Side-chain chemistry at the interface between a minibinder and a polynucleotide kinase

The site considered here, on the polynucleotide kinase of an unclassified Emalynvirus, posed a problem of mixed chemistry. Its helices placed histidines and charged side chains among alanine, valine and leucine, while its loops, including the C-terminal tail of the modelled chain, offered both side chains and backbone groups. A binder had to cover the nonpolar surface while accommodating the polar groups beside it.

The target sequence, which may represent one domain of the enzyme, was: MSIIIEGPDGGGKTTLLAQLKGAIPELREMSRFCTSTGGPHDNLFEEVTARLHQLAIPYAIFDRHPLWSEYVYQQALGREMIDAFYDGSASVAHSLLEEHAMVIVCLPGIEVVRERLSAEEQLAGVEYAIDDIYERYLTRAAQFTGTVFVYEGSPDQFEALCAFVRAHITIRTKANEEAISE

The starting design was a 74-residue minibinder: MRKIKKKGGKYQVSANKEEAEYVEKVLEKQKGKEDEPEYEIYFDEKSGKYIAETKDQDVAIFISLLLEVVFDLQ

In silico complex, binder last:
Amino acid sequence: MSIIIEGPDGGGKTTLLAQLKGAIPELREMSRFCTSTGGPHDNLFEEVTARLHQLAIPYAIFDRHPLWSEYVYQQALGREMIDAFYDGSASVAHSLLEEHAMVIVCLPGIEVVRERLSAEEQLAGVEYAIDDIYERYLTRAAQFTGTVFVYEGSPDQFEALCAFVRAHITIRTKANEEAISE
Amino acid sequence: MRKIKKKGGKYQVSANKEEAEYVEKVLEKQKGKEDEPEYEIYFDEKSGKYIAETKDQDVAIFISLLLEVVFDLQ
Repeated sequence: MSIIIEGPDGGGKTTLLAQLKGAIPELREMSRFCTSTGGPHDNLFEEVTARLHQLAIPYAIFDRHPLWSEYVYQQALGREMIDAFYDGSASVAHSLLEEHAMVIVCLPGIEVVRERLSAEEQLAGVEYAIDDIYERYLTRAAQFTGTVFVYEGSPDQFEALCAFVRAHITIRTKANEEAISE
Repeated sequence: MRKIKKKGGKYQVSANKEEAEYVEKVLEKQKGKEDEPEYEIYFDEKSGKYIAETKDQDVAIFISLLLEVVFDLQ
């Protein structure tokens, strides 16, 4: 079972990733999918397909995943839709993510997100859409049928998150080992 | 999950022809990428089945999960 960290800009993903790596030494950070421009690239669905096996790696951790973040950012920023994500071409990839990945959604209060963005240089388009991005992440987290943890950023919640991560990976690892026989 | 047989330091997942062709199609796309999976797919005349074989437990688990999601849950 891999781990996917999701959330809006200003949601605290970078801080959480650093904290998790300190608390869970087994974590292996995977290469990011996003382009340098922050938009979809022509081969993004091919890249998702080519990396499906990484979803099954225990303690593999992703800084966003296209199957989550592209649903939020394409609509919120008025980007052209990658039809393969919406027309059922990605159904296997969605099923693998729902069954075999854990999604941690960084959603502190919207006021915290706005404050963090206003304290930084403005990112084109994101600052004006941040309320919509936040709402879309909240909605996607509520609708996700797989393993999800909404992280609001308190120290008590961080301990609970670490326990959640270890427990779910342990359960999946045991289930996987039960499929193996000598 | 599909059963995984551990034999001689390797892991094996049995498949029919359609299933083996699908696994090859998916794994072929990962060739030359980060963490390229090491595997072999061959026909076993004794069992009359295809065998997906790997030394890597994580690859065997992925093949087992992929086959479950595509052929057993759908």

All structures were computed, and each change in binding was inferred from how a predictive model rated the variant's interface, with nothing measured experimentally. Every variant was made by mutating the best binder found up to that point, termed the parent.

In the starting model, binder Ile4 and Lys6 formed backbone hydrogen bonds with the target's tail. The binder's first helix and the following loop lay against target Thr49, Ala50 and His53, while its second helix extended across target Leu52, His53, Val92, Leu96 and His100.

The mutation V26I, in the first helix, left predicted affinity essentially unchanged. Valine had made no steady contact with the target, and isoleucine, larger by one methylene group, only grazed target Thr49. The starting design remained the parent.

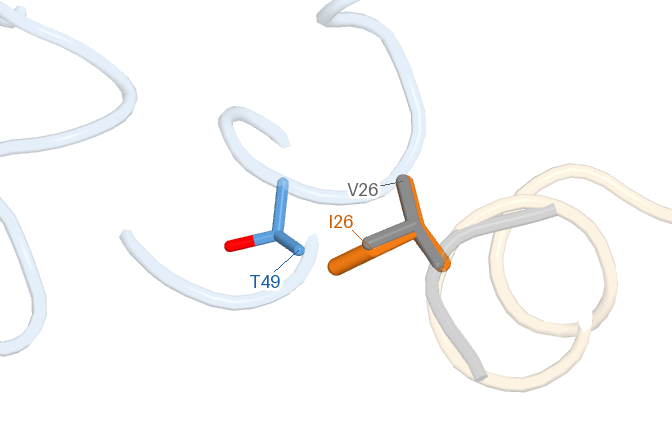
The V26I site near target Thr49, with the old side chain in gray, the new one in orange and the target residue in blue. In every panel, a dashed line is a polar contact in that particular model; the description keeps to bonds found in a majority of the models.

The variant R2E+Q57M was predicted to bind far more weakly and was discarded. In the binder's N-terminal loop, Glu2 lost the marginal contact that arginine had made with target Ala179, while Met57 in the second helix rested on target Ile180 as glutamine had. Binder Met1 also left target Asn176 and Ala179, and binder Val69 left target Leu96. The charge reversal may have unsettled the N-terminus, but the effects of the two mutations could not be separated.

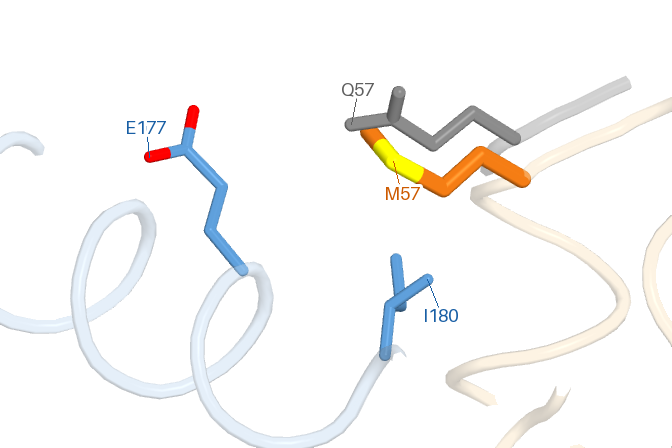
The Q57M site with target Glu177 and Ile180.

With P37H, in the loop after the first helix, the design ranked about the same. Histidine lay against target His53, which proline had only brushed, and new packing appeared elsewhere. However, binder Gln30 stopped packing against that histidine, and binder Glu34 and Asp35 lost their polar interactions with target Ser31 and Arg28, respectively. Gains and losses apparently cancelled, and the mutation was not kept.

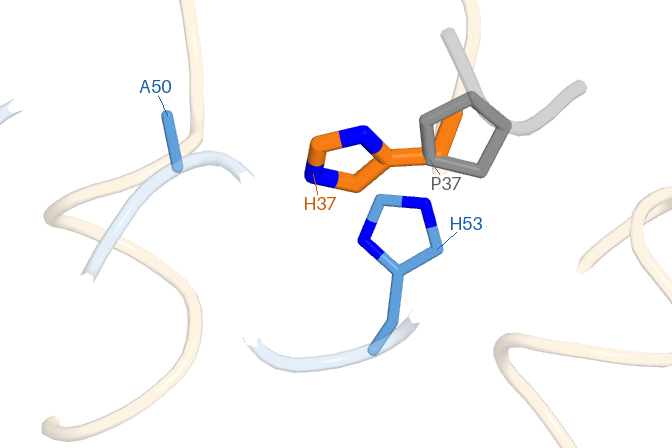
The P37H site with target Ala50 and His53.

Predicted affinity fell with M1H, at the binder's N-terminus. Histidine preserved methionine's packing against target Asn176 and Ala179 and added hydrogen bonds to target Arg172 and Asn176, while target Leu96 exchanged binder Val69 for Phe62 as a partner. These contacts did not explain the decline, and methionine was retained.

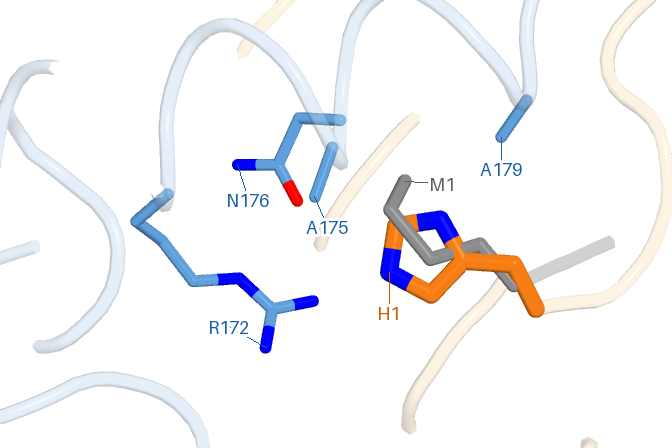
The M1H site with target Arg172, Ala175, Asn176 and Ala179.

The mutation F62D, in the second helix, ranked far worse. Phenylalanine had covered target Leu52 and His53, whereas aspartate met target Ile57 and the binder shifted on the surface, losing its polar links to target Arg28 and Ser31. A small carboxylate is costly to remove from water and cannot replace an aromatic face, so the ring had probably helped to seat the binder. The parent was unchanged.

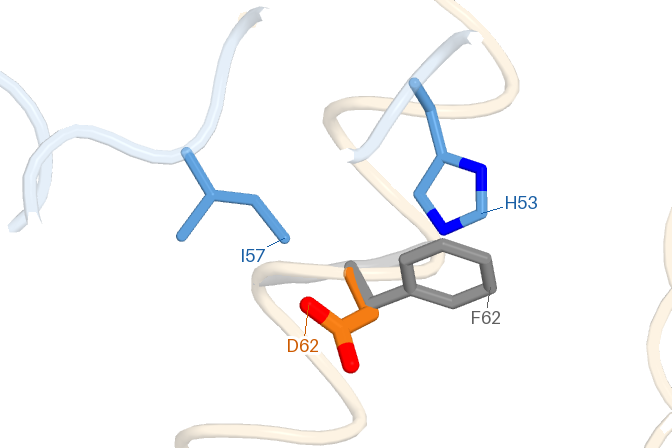
The F62D site with target His53 and Ile57, the old binder being laid onto the new pose.

The loop variant D35G was predicted to bind more tightly. Aspartate had formed a salt bridge with target Arg28 and a backbone hydrogen bond to target His53, whereas glycine only skimmed that histidine. Binder Val69 also lost contact with target Leu96. In exchange, binder Gln30 gained hydrogen bonds to the backbone of target Thr49, Leu52 and His53. Glycine's conformational freedom may have let the neighbouring helix end settle against the target, outweighing the lost ion pair. This variant became the parent.

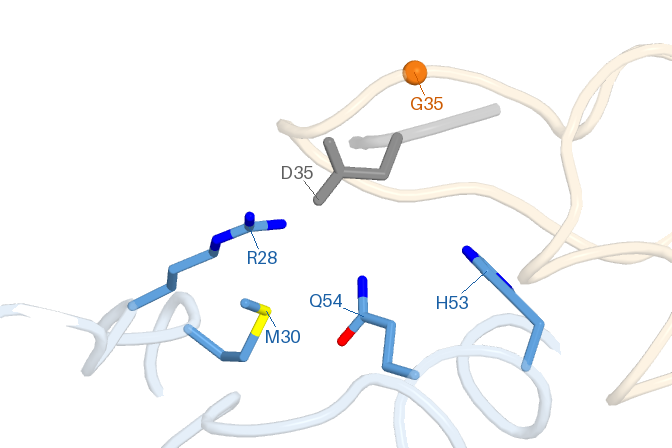
The D35G site with target Arg28, Met30, His53 and Gln54.

For V26I+L65S, predicted affinity rose. Binder Ile26, like the valine before it, had no steady target contact. In the second helix, Ser65 kept leucine's packing against target His100 and added a hydrogen bond to it. Elsewhere, binder Gln30 traded its bond to the backbone of target His53 for one to that of Arg51, and binder Lys33 replaced Lys31 against target Ala50. Since V26I alone had been neutral in the starting design, serine was the likelier cause, its hydroxyl being a natural partner for an imidazole. Both mutations were carried forward.

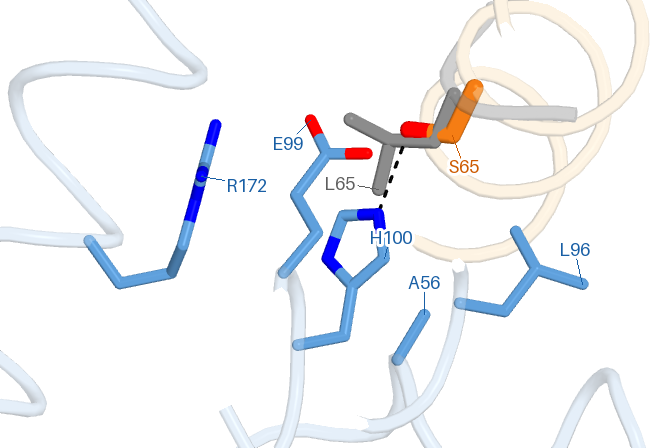
The L65S site with target Ala56, Leu96, Glu99, His100 and Arg172.

The second-helix pair S65Y+V70W was expected to hurt binding severely. Tyrosine spread over target Ser95, Leu96 and His100 but lacked serine's hydrogen bond, while tryptophan gave up valine's contact with target Val92 and found no steady replacement. Either ring may have been too bulky for its position, although neither was tested alone. The pair was rejected.

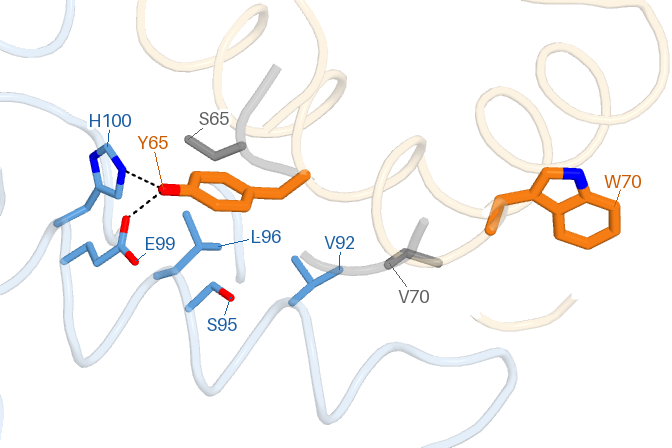
The S65Y+V70W sites with target Val92, Ser95, Leu96, Glu99 and His100.

The reversion S65L ranked far below the parent. Leucine still touched target His100 but could not form the side-chain hydrogen bond, and binder Gln30 lost its bonds to the backbone of target Thr49 and Arg51. Because binder Ile26 remained in place, this variant isolated position 65 and supported serine as the source of the earlier gain. Serine was kept.

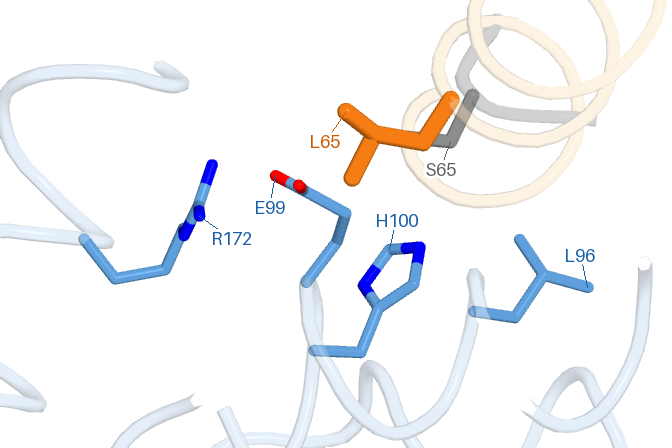
The S65L site with target Leu96, Glu99, His100 and Arg172.

With K3F, in the N-terminal loop, the design was predicted to bind more weakly. Lysine had scarcely reached target Ala179, and phenylalanine lay against target Ser181. Elsewhere, however, binder Gln30 lost bonds to the backbone of target Thr49 and Arg51, and binder Lys33 left that arginine. The added packing apparently did not repay these losses, and the parent stood.

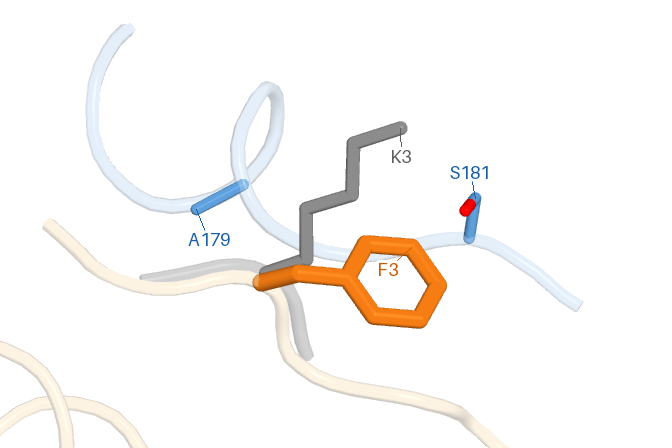
The K3F site with target Ala179 and Ser181.

The combination I4M+D58E lowered predicted affinity and was not adopted. Binder Met4 reproduced isoleucine's contacts with the target's tail and added a hydrogen bond to target Ser181. In the second helix, Glu58 stayed at the fringe of target Ala56, Ile57 and Pro58, as aspartate had. The local contacts offered no explanation, although binder Gln30 and Lys33 both lost interactions with target Arg51. The decline could not be assigned to either mutation.

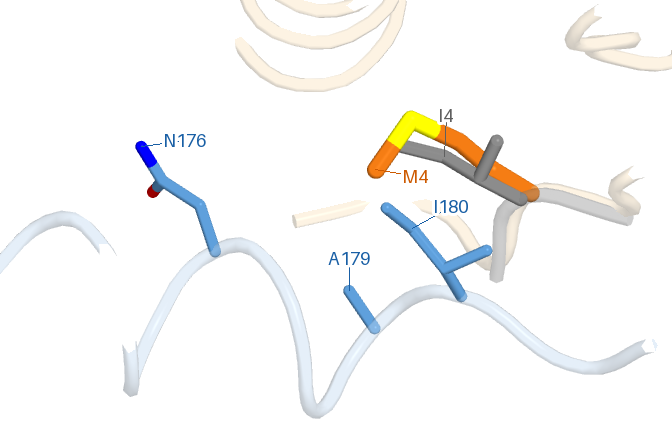
The I4M site with target Asn176, Ala179 and Ile180.

The mutation K33Q, just beyond the first helix, ranked better. Glutamine lay against target Ala50 and Arg51 as lysine had, and binder Gln30 recovered its hydrogen bond to the backbone of target His53. A neutral amide plausibly preserved the packing while removing repulsion between the lysine and the target's arginine. This variant became the new parent.

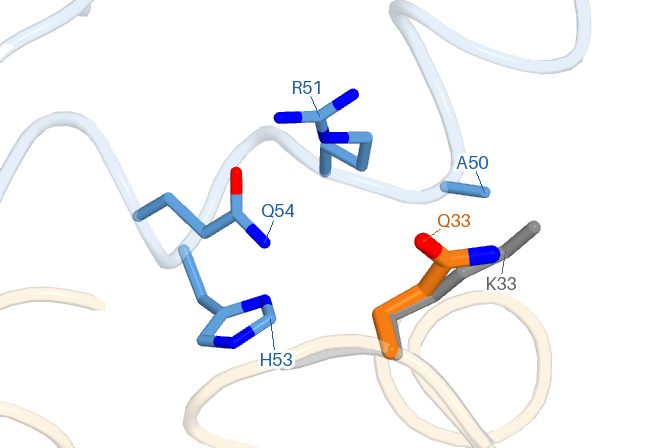
The K33Q site with target Ala50, Arg51, His53 and Gln54.

When S65L was introduced into this parent, predicted affinity fell sharply. Leucine again retained contact with target His100 without the hydrogen bond. Binder Glu68 no longer sat close to the like charge of target Glu99, but any relief was evidently insufficient. The preference for serine thus held in both backgrounds, and it stayed.

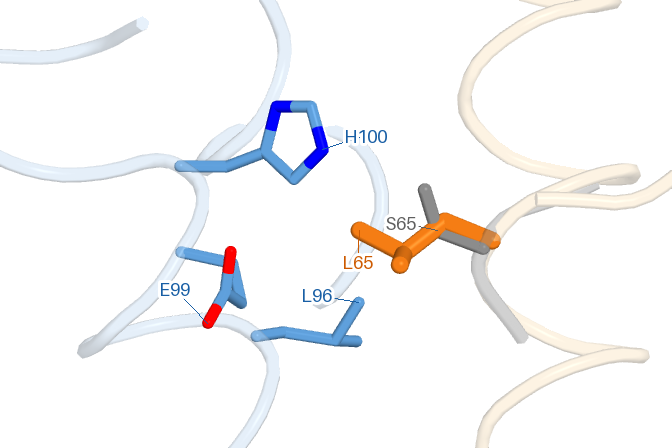
The S65L site with target Leu96, Glu99 and His100.

The loop mutation E36L was expected to hurt binding. Glutamate and leucine each made only glancing contact with target His53, but in the variant binder Lys29 left target Thr49, and binder Gln30 lost bonds to the backbone of target Arg51 and Leu52. The effect seemed indirect, perhaps arising from how the loop positioned the first helix. Glutamate was retained.

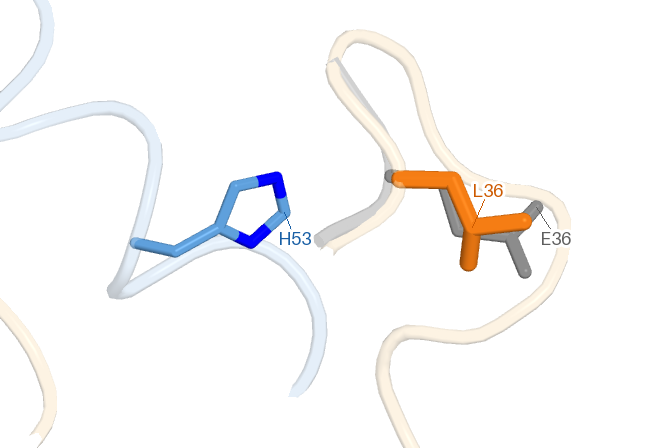
The E36L site with target His53.

The mutation K6Y, in the first strand, made no appreciable difference to predicted affinity and was not kept. Both residues paired with the backbone of target Ser181 and lay against target Glu182. This tolerance was consistent with an interaction made mainly through the main chain.

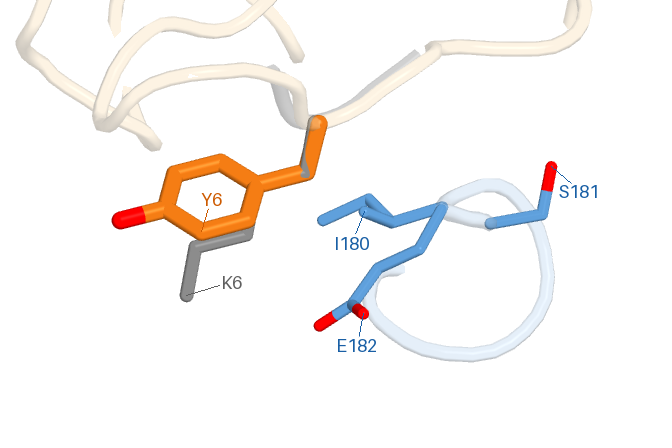
The K6Y site with target Ile180, Ser181 and Glu182.

The variant Y22E, in the first helix, ranked about level with the parent. Tyrosine had only brushed target Val92, and glutamate made no steady contact, suggesting a peripheral position. Binder Lys29 lost its contact with target Thr49 at no evident cost, and the parent was retained.

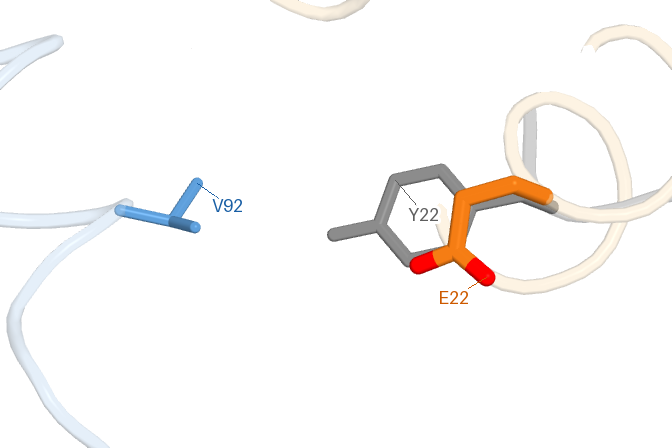
The Y22E site with target Val92.

The best design overall was V26I+K33Q+D35G+L65S, which ranked far better than the starting design and had a confidently predicted interface. Its sequence was: MRKIKKKGGKYQVSANKEEAEYVEKILEKQKGQEGEPEYEIYFDEKSGKYIAETKDQDVAIFISSLLEVVFDLQ

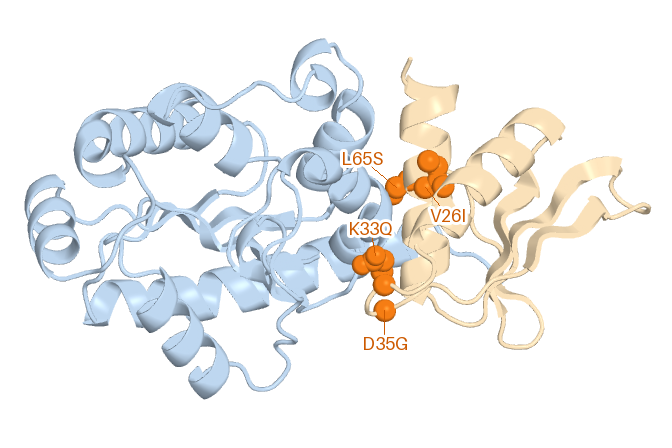
The whole final complex, with the target in pale blue, the binder in pale orange and the side chains that differ from the start as orange spheres.

Taken together, the predictions favored a binder that gave the target's histidines suitable partners. Opposite target His100, they preferred a small hydrogen-bonding serine at binder position 65 to leucine. Against target Leu52 and His53, they favored the aromatic face of binder Phe62, alongside the amide of Gln30, which bonded to target His53 and the nearby helical backbone. The adjoining binder loop fared best with neutral glutamine at 33, beside target Arg51, flexible glycine at 35 and glutamate retained at 36. Binder Ile4 and Lys6 held the target's tail through backbone pairing, with tyrosine tolerated at 6, while the compact Val69 and Val70 covered target Val92.

The predictions disfavored a carboxylate at binder position 62, leucine at 36 or 65, large aromatic residues at 65 and 70 together, and the rings tried at positions 1 and 3. Extra local contacts alone were a poor guide to predicted affinity, and several of the variants that ranked worse had lost hydrogen bonds from binder Gln30 to the target's backbone.